The target was the MyoB light chain from Dictyostelia.

Target sequence: MSDEKSQLIEAFYNFDHDYDGFVSVEEFRGILRDGLPMPEPEIQEFLAAADPNNTGFIDYKAFAAMLYSVDES

Starting binder sequence: DEIFIEIIEIIIEILEIIIEELEEEAEDDEMSPEERRFKKIIIIYLFRIAFRLILKLRKKIKSGSGDIKKLKKQLKKLRKYFTKLLRLLAKLR

This is the structural model for those sequences.
């Protein structure tokens, strides 16, 4: 696992209150809208990448793997 | 598209400067509540920009168009800044 991918996973860990590998979509949406409304289409663009199966949770190890997948060739 | 790569490089340079300053300020506990809220707004805005650029770069690299080596280098930097912004967001939320 690359050091950079591990750092992204560790950054998400700060939002994982249950320490189960998942971050609540509802909580993260609230954070992204706090103080400056992120337009709903931009929120949906992020969620389409971060929670592609629409489970209500971000599997942030899978998300990090997706973001780093383009390097693997 | 050399223009695309040049525009992205300028944005990356600006992100680096702003994020580095934000990281220094976030380690200082004398920040007022008003200043903290203002910095949080900036962090969220940069987070949005960084993420959108990451998606655009990934799409362009997958399409095979342009200078893939330069695009991958830019993507690496943007993912690093995305991580830093996420840490800042956690610290200042």
């Amino acid at each position: 696992m690359s050091d950079e991918k591990s750092q992204l996973i560790e950054a998400f860990y700060n939002f994982d209150h249950d320490y189960d590998g998942f971050v609540s979509v509802e909580e993260f949406r609230g954070i992204l809208r706090d103080g400056l409304p992120m337009p709903e289409p931009e929120i949906q663009e992020f969620l389409a990448a971060a929670d592609p199966n629409n489970t209500g949770f971000i599997d942030y190890k899978a998300f990090a793997a997706m973001l780093y997948s383009v390097d693997e060739s | 598209d050399e223009i695309f790569i040049e525009i992205i490089e300028i944005i990356i340079e600006i992100l680096e400067i702003i994020i580095e300053e934000l990281e220094e300020e976030a380690e200082d506990d004398e920040m007022s509540p008003e200043e903290r809220r203002f910095k949080k707004i900036i962090i969220i805005y940069l987070f949005r920009i960084a993420f959108r650029l990451i998606l655009k770069l990934r799409k362009k690299i997958k399409s095979g168009s342009g200078d893939i080596k330069k695009l991958k280098k830019q993507l690496k930097k943007l993912r690093k800044y995305f991580t830093k912004l996420l840490r800042l967001l956690a610290k200042l939320r």

All structures and binding outcomes described here were predicted by computation, and none was measured.

## Round 1

Binder Ile41 in helix 2 was mutated to Leu, and Leu86 in helix 3 to Met. Ile41 had rested on target Leu36, and Leu86 on target Ala11, Phe12, Phe15 and Phe28. The pair was predicted to be a wash and was not kept. Leu41 shifted to target Gly35, while Met86 retained its partners and added target Leu8. Both mutations preserved hydrophobic character, which may explain the tolerance.

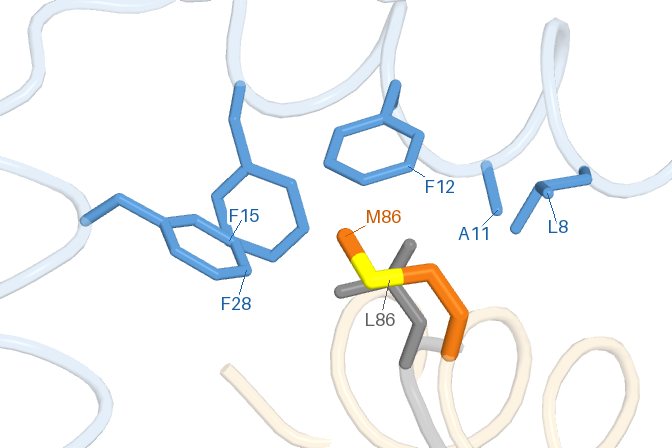
Leu86 to Met beside target Leu8, Ala11, Phe12, Phe15 and Phe28, with the old side chain gray, the new one orange and target residues blue. Here and below, any dashes link polar atoms that lie close in one sampled model; a bond that most other predictions lack is treated as absent in the text.

## Round 2

Binder Lys40 in helix 2, which formed a salt bridge with target Asp34, was mutated to Arg. In the model this made for an unchanged binder, and the parent stood. Arg40 formed the same bridge, suggesting that either positive side chain could serve.

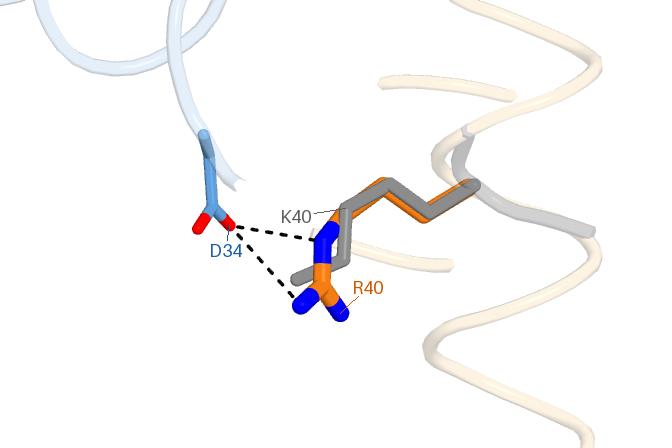
Lys40 to Arg, with target Asp34.

## Round 3

Binder Arg58 in helix 2 was mutated to Tyr. The arginine had lain against target Met66, Leu67 and Val70, with hydrogen bonds to Ser69 and the Met66 backbone. Predicted binding was neither tighter nor looser, so the parent was retained. Tyr58 touched only Met66 and Val70, and its ring may have offset the lost hydrogen bonds by covering these nonpolar side chains.

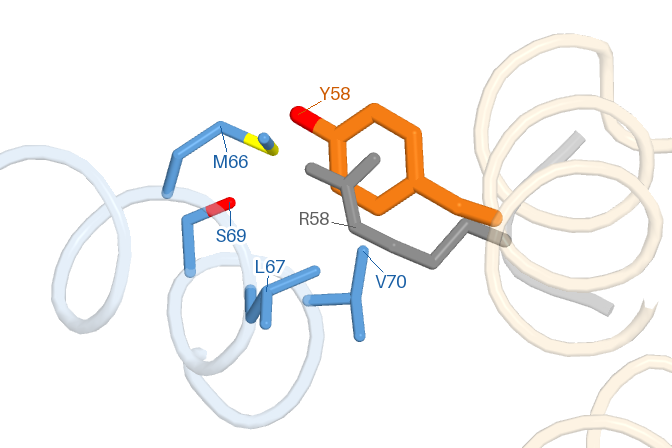
Arg58 to Tyr, with target Met66, Leu67, Ser69 and Val70.

## Round 4

Binder Arg48 in helix 2 and Leu89 in helix 3 were both mutated to Ala. Arg48 had contacted target Met38 and formed a salt bridge with Glu42, while Leu89 had covered target Phe15 and Ile31. The pair was a predicted setback and was discarded. Ala48 touched Glu42 but had no charge to pair with it, and Ala89 only grazed target Phe15 and Leu32. Either the missing bridge or the reduced hydrophobic contact could have been responsible.

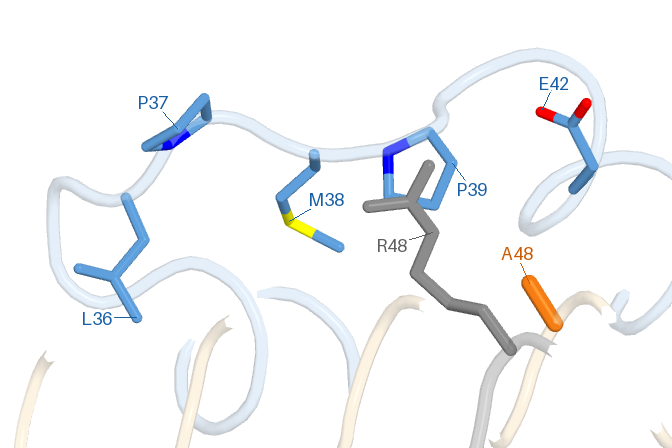
Arg48 to Ala, with target Met38, Glu42 and nearby loop residues.

## Round 5

In binder helix 2, Ile54 was mutated to Phe and Arg58 to Lys. Ile54 had scarcely reached target Leu67, whereas Arg58 had engaged target Met66, Leu67, Ser69 and Val70. The computed result was a worse binder, and neither mutation was kept. Phe54 settled against Leu67, but Lys58 retained only Val70. Lysine may have covered this patch less well than arginine or tyrosine, although crowding by Phe54 could not be excluded.

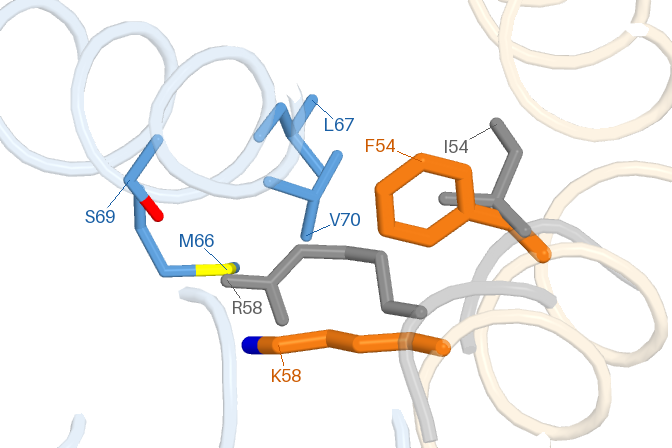
Arg58 to Lys and Ile54 to Phe, with target Met66, Leu67, Ser69 and Val70.

## Round 6

Binder Leu89 in helix 3 was mutated to Ile, and the terminal loop residue Arg93 to Gln. Both had touched target Phe15, and Leu89 had also touched Ile31. The pair was predicted to bind more tightly and became the new parent. Ile89 stayed on Phe15, Gln93 moved to Ile31, and binder Arg48 gained a hydrogen bond to the backbone of target Pro37. An uncharged residue may have suited this hydrophobic patch better, but the two mutations were not tested separately.

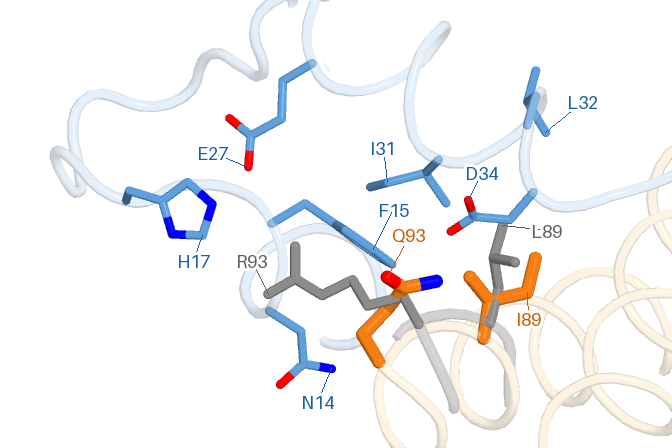
Arg93 to Gln and Leu89 to Ile, with target Phe15, Ile31 and their neighbours.

## Round 7

Binder Ile44 in helix 2, which sat against target Leu32, Asp34 and Gly35, was mutated to Met. This was a likely setback for binding and was dropped. Met44 contacted target Ile31 and Leu32 but left the other two, and binder Ile41 lost target Leu36. The compact, branched isoleucine probably fitted better where the target helix gave way to a loop.

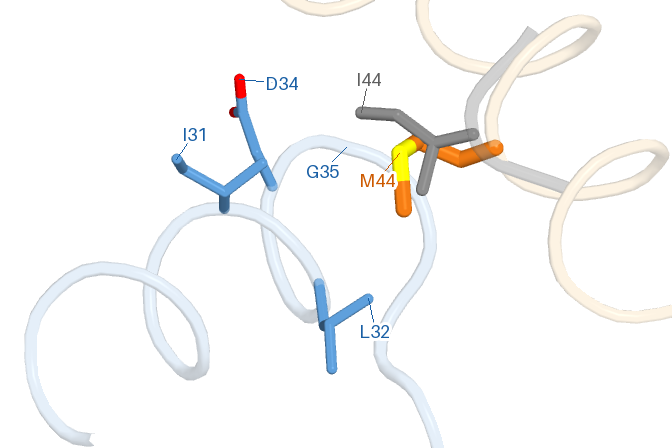
Ile44 to Met, with target Ile31, Leu32, Asp34 and Gly35.

## Round 8

Binder Arg48 in helix 2 and Arg79 in helix 3 were both mutated to Lys. Arg48 had touched target Met38, paired with Glu42 and hydrogen-bonded to the Leu36 and Pro37 backbone. Arg79 had touched target Leu67 and Tyr68, paired with Asp71 and hydrogen-bonded to the Leu67 backbone. The model gave a far worse binder, and the parent stood.

Lys79 preserved all those interactions, but Lys48 turned toward target Leu32 and lost Glu42 and Pro37. This pointed to position 48, where arginine's broad guanidinium group could bond with backbone and carboxylate at once, though the mutations were not separated.

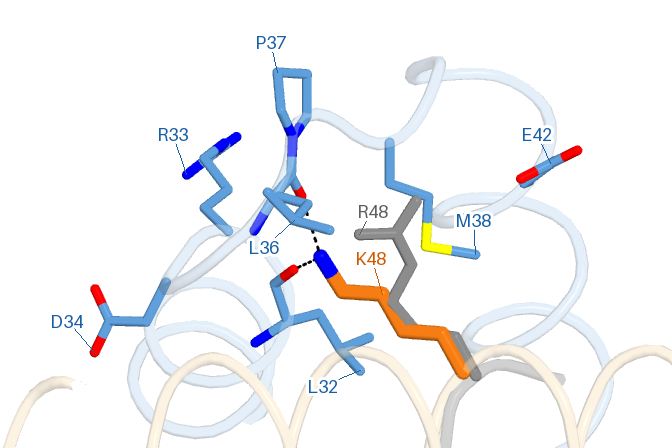
Arg48 to Lys, with target Leu32, Leu36, Pro37, Met38 and Glu42.

## Round 9

Binder Lys80 in helix 3, which had no consistent contact with the target, was mutated to Met. Modelled binding was no tighter or looser than the parent's, and the mutation was not adopted. Met80 also made no lasting contact, so the position probably contributed little in this parent.

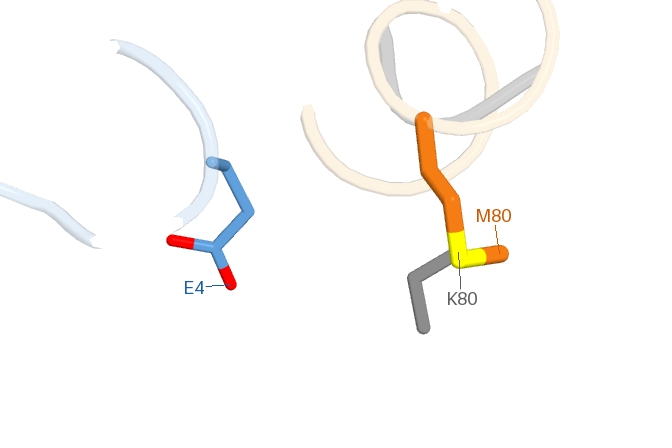
Lys80 to Met, with target Glu4.

## Round 10

Binder Phe47 in helix 2, which packed against target Phe28 and Leu32, was mutated to Met. The prediction was a setback, and Phe47 was retained. Met47 only brushed Leu32, and binder Phe82 lost target Phe63 and Leu67. The slimmer side chain apparently failed to fill the space that the ring had occupied.

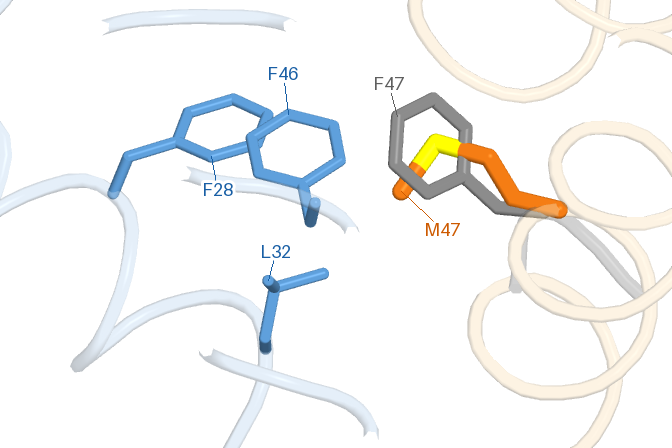
Phe47 to Met, with target Phe28, Leu32 and Phe46.

## Round 11

Binder Arg58 was again mutated to Tyr, now in the parent carrying Ile89 and Gln93. The arginine still contacted target Met66, Leu67, Ser69 and Val70. The mutation made for a better binder in the model and was carried forward.

Tyr58 lay on Met66 and Val70, as in round 3. This time binder Phe51 gained target Phe28, and binder Leu55 gained target Phe46 and Ala49, although a few other contacts were lost. Helix 2 may have seated better, but the local contacts did not explain why the effect depended on the parent.

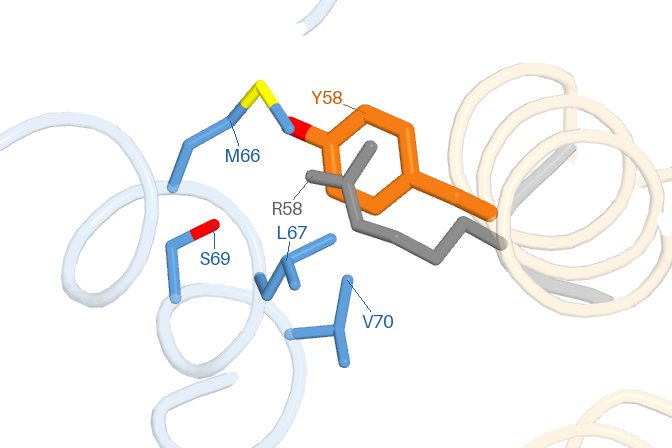
Arg58 to Tyr, with target Met66, Leu67, Ser69 and Val70.

## Round 12

Binder Arg48 in helix 2 was mutated to Lys, and Thr83 in helix 3 to Ile. Arg48 had engaged target Pro37, Met38, Glu42 and Phe46, while Thr83 had touched target Gln7 and Leu8. Binding was predicted to be much looser, and the pair was rejected. Ile83 kept its partners and added target Glu4, whereas Lys48 again moved toward target Leu32 and gave up the Glu42 salt bridge. The recurrence suggested that positive charge alone was insufficient at position 48, although Lys48 was never tested by itself.

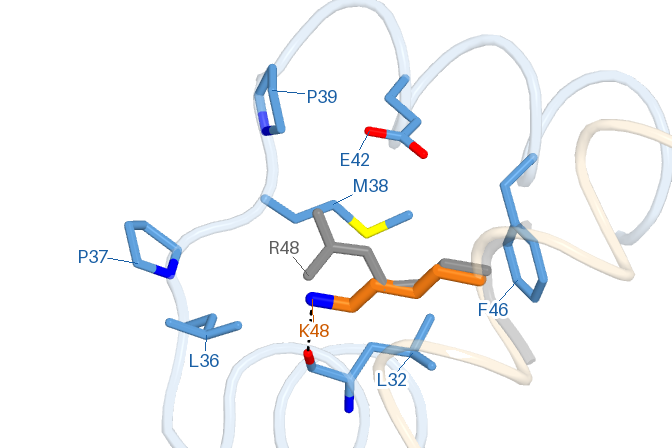
Arg48 to Lys, with target Leu32, Pro37, Met38, Glu42 and Phe46.

## Round 13

Binder Phe47 in helix 2 was mutated to Tyr, and Ile89 in helix 3 to Thr. Phe47 had contacted target Phe28 and Leu32, and Ile89 had contacted target Phe15. The pair was computed to be a large setback and was discarded. Tyr47 left both partners for target Ile31, while Thr89 remained on Phe15. Each mutation placed a hydroxyl in nonpolar surroundings, so either could have incurred a cost for burying it.

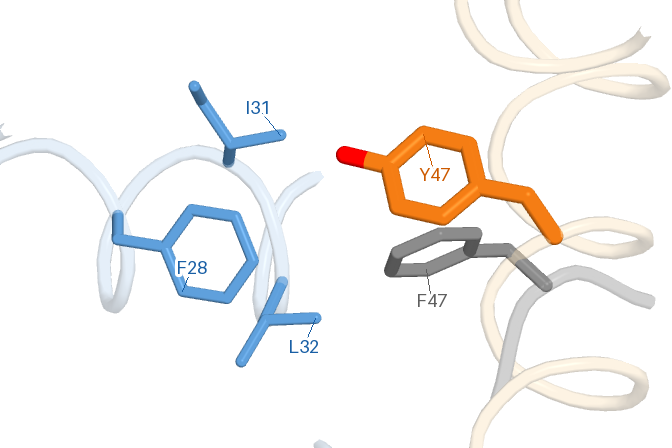
Phe47 to Tyr, with target Phe28, Ile31 and Leu32.

## Round 14

Binder Lys40, still paired with target Asp34, was again mutated to Arg. The modelled binder was essentially unchanged in strength, and Lys40 was kept. The salt bridge persisted, and binder Ile41 and Ile44 gained contact with target Gly35 without evident benefit. As in round 2, the two cations appeared interchangeable.

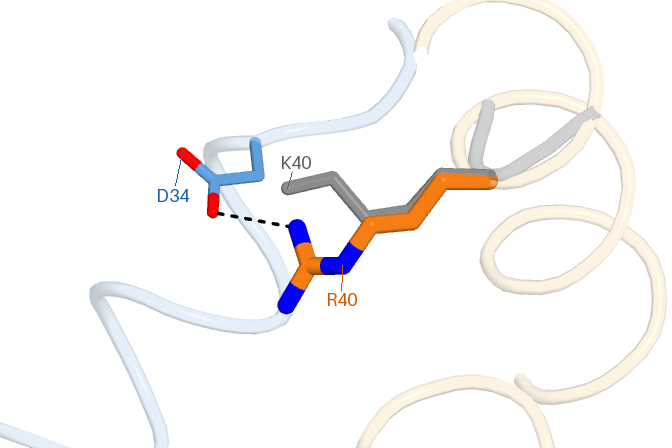
Lys40 to Arg, with target Asp34.

## Round 15

Binder Ala26 in helix 1 was mutated to Val, and Leu71 in helix 3 to His. Neither had been in regular contact with the target. The pair was expected to make the binder tighter, and it became the new parent. The new side chains also stayed clear of the target, but binder Lys40, Ile44 and Arg48 gained contacts with target Asp34, Gly35 and the Leu36 backbone, respectively. The effect was presumably indirect, and the contacts did not establish its cause.

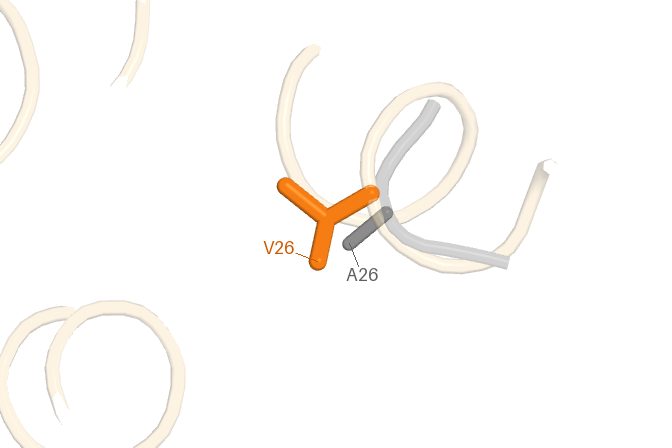
Ala26 to Val, with no target residue close enough to be drawn.

## Round 16

Binder Phe47, which still rested on target Phe28 and Leu32, was mutated to Leu. This was a predicted setback and was not retained. Leu47 made only marginal contact with Leu32, binder Phe51 lost target Phe28, and binder Arg48 and Leu55 lost target Phe46. Taken with Met and Tyr, this suggested that the site preferred both the size and the nonpolar ring of phenylalanine.

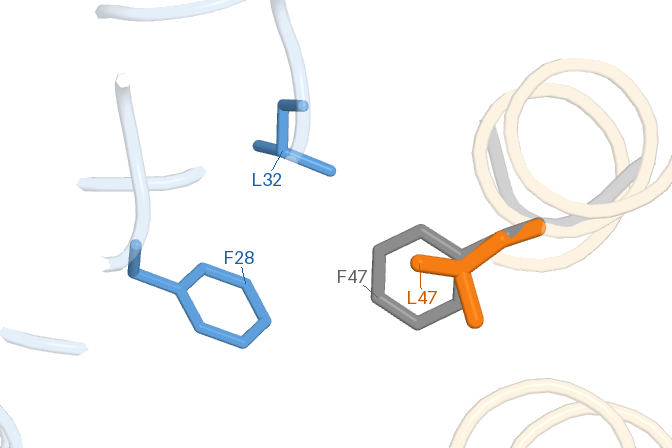
Phe47 to Leu, with target Phe28 and Leu32.

## Round 17

Binder Phe51 in helix 2 was mutated to Tyr, and Lys72 in helix 3 to Asp. Phe51 had sat among target Phe28, Phe46 and Phe63, and Lys72 had hydrogen-bonded to the backbone of target Val70. The prediction was a much worse binder, and the parent stood. Tyr51 hydrogen-bonded to the Phe46 backbone but lost Phe28, while Asp72 lost the Val70 bond and lay near the like-charged target Asp71. A hydroxyl in the aromatic cluster, charge repulsion or both could have caused the decline.

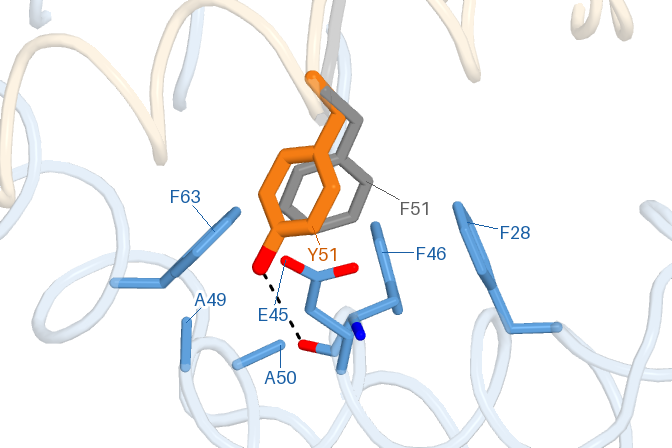
Phe51 to Tyr, with target Phe28, Phe46, Phe63 and their neighbours.

## Final design and target preferences

The best design came from round 15 and carried five mutations: Ala26 to Val, Arg58 to Tyr, Leu71 to His, Leu89 to Ile and Arg93 to Gln. It was predicted to bind far better than the starting design, with a confidently modelled interface.

Final binder sequence: DEIFIEIIEIIIEILEIIIEELEEEVEDDEMSPEERRFKKIIIIYLFRIAFRLILKLYKKIKSGSGDIKKHKKQLKKLRKYFTKLLRLIAKLQ

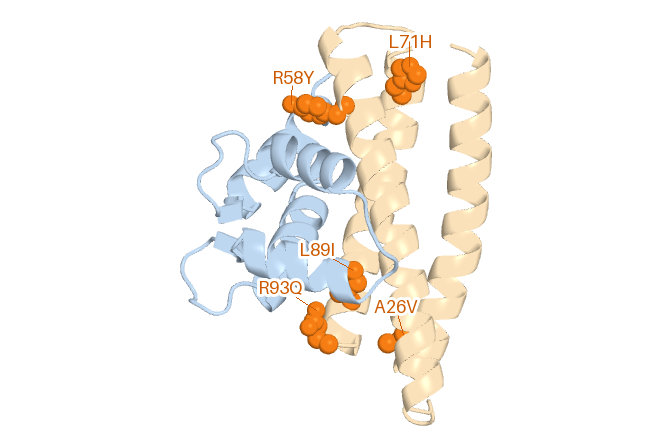
The final complex, with the target pale blue, the binder pale orange and side chains that differ from the start as orange spheres.

The predictions favored a hydrophobic face on binder helices 2 and 3. Binder Phe47, Phe51 and Phe82 met the target's aromatic core, and Ile44 fitted beside target Leu32 and Gly35. Binder Leu86 and Ile89 covered target Phe15, with neutral Gln93 alongside, while Tyr58 suited target Met66 and Val70 in the later parent.

Around this face, the predictions favored positive side chains opposite the target's acids: Lys or Arg at binder position 40 for Asp34, and Arg at 48 for Glu42. Binder Arg52 and Arg79 added salt bridges to target Glu42 and Asp71. The clearest mutations to avoid were Met at binder position 44 and Met or Leu at 47. On the weaker evidence of paired mutations, the predictions also disfavored replacing Arg48, adding hydroxyls at 47, 51 or 89, and placing an acid at 72 near target Asp71.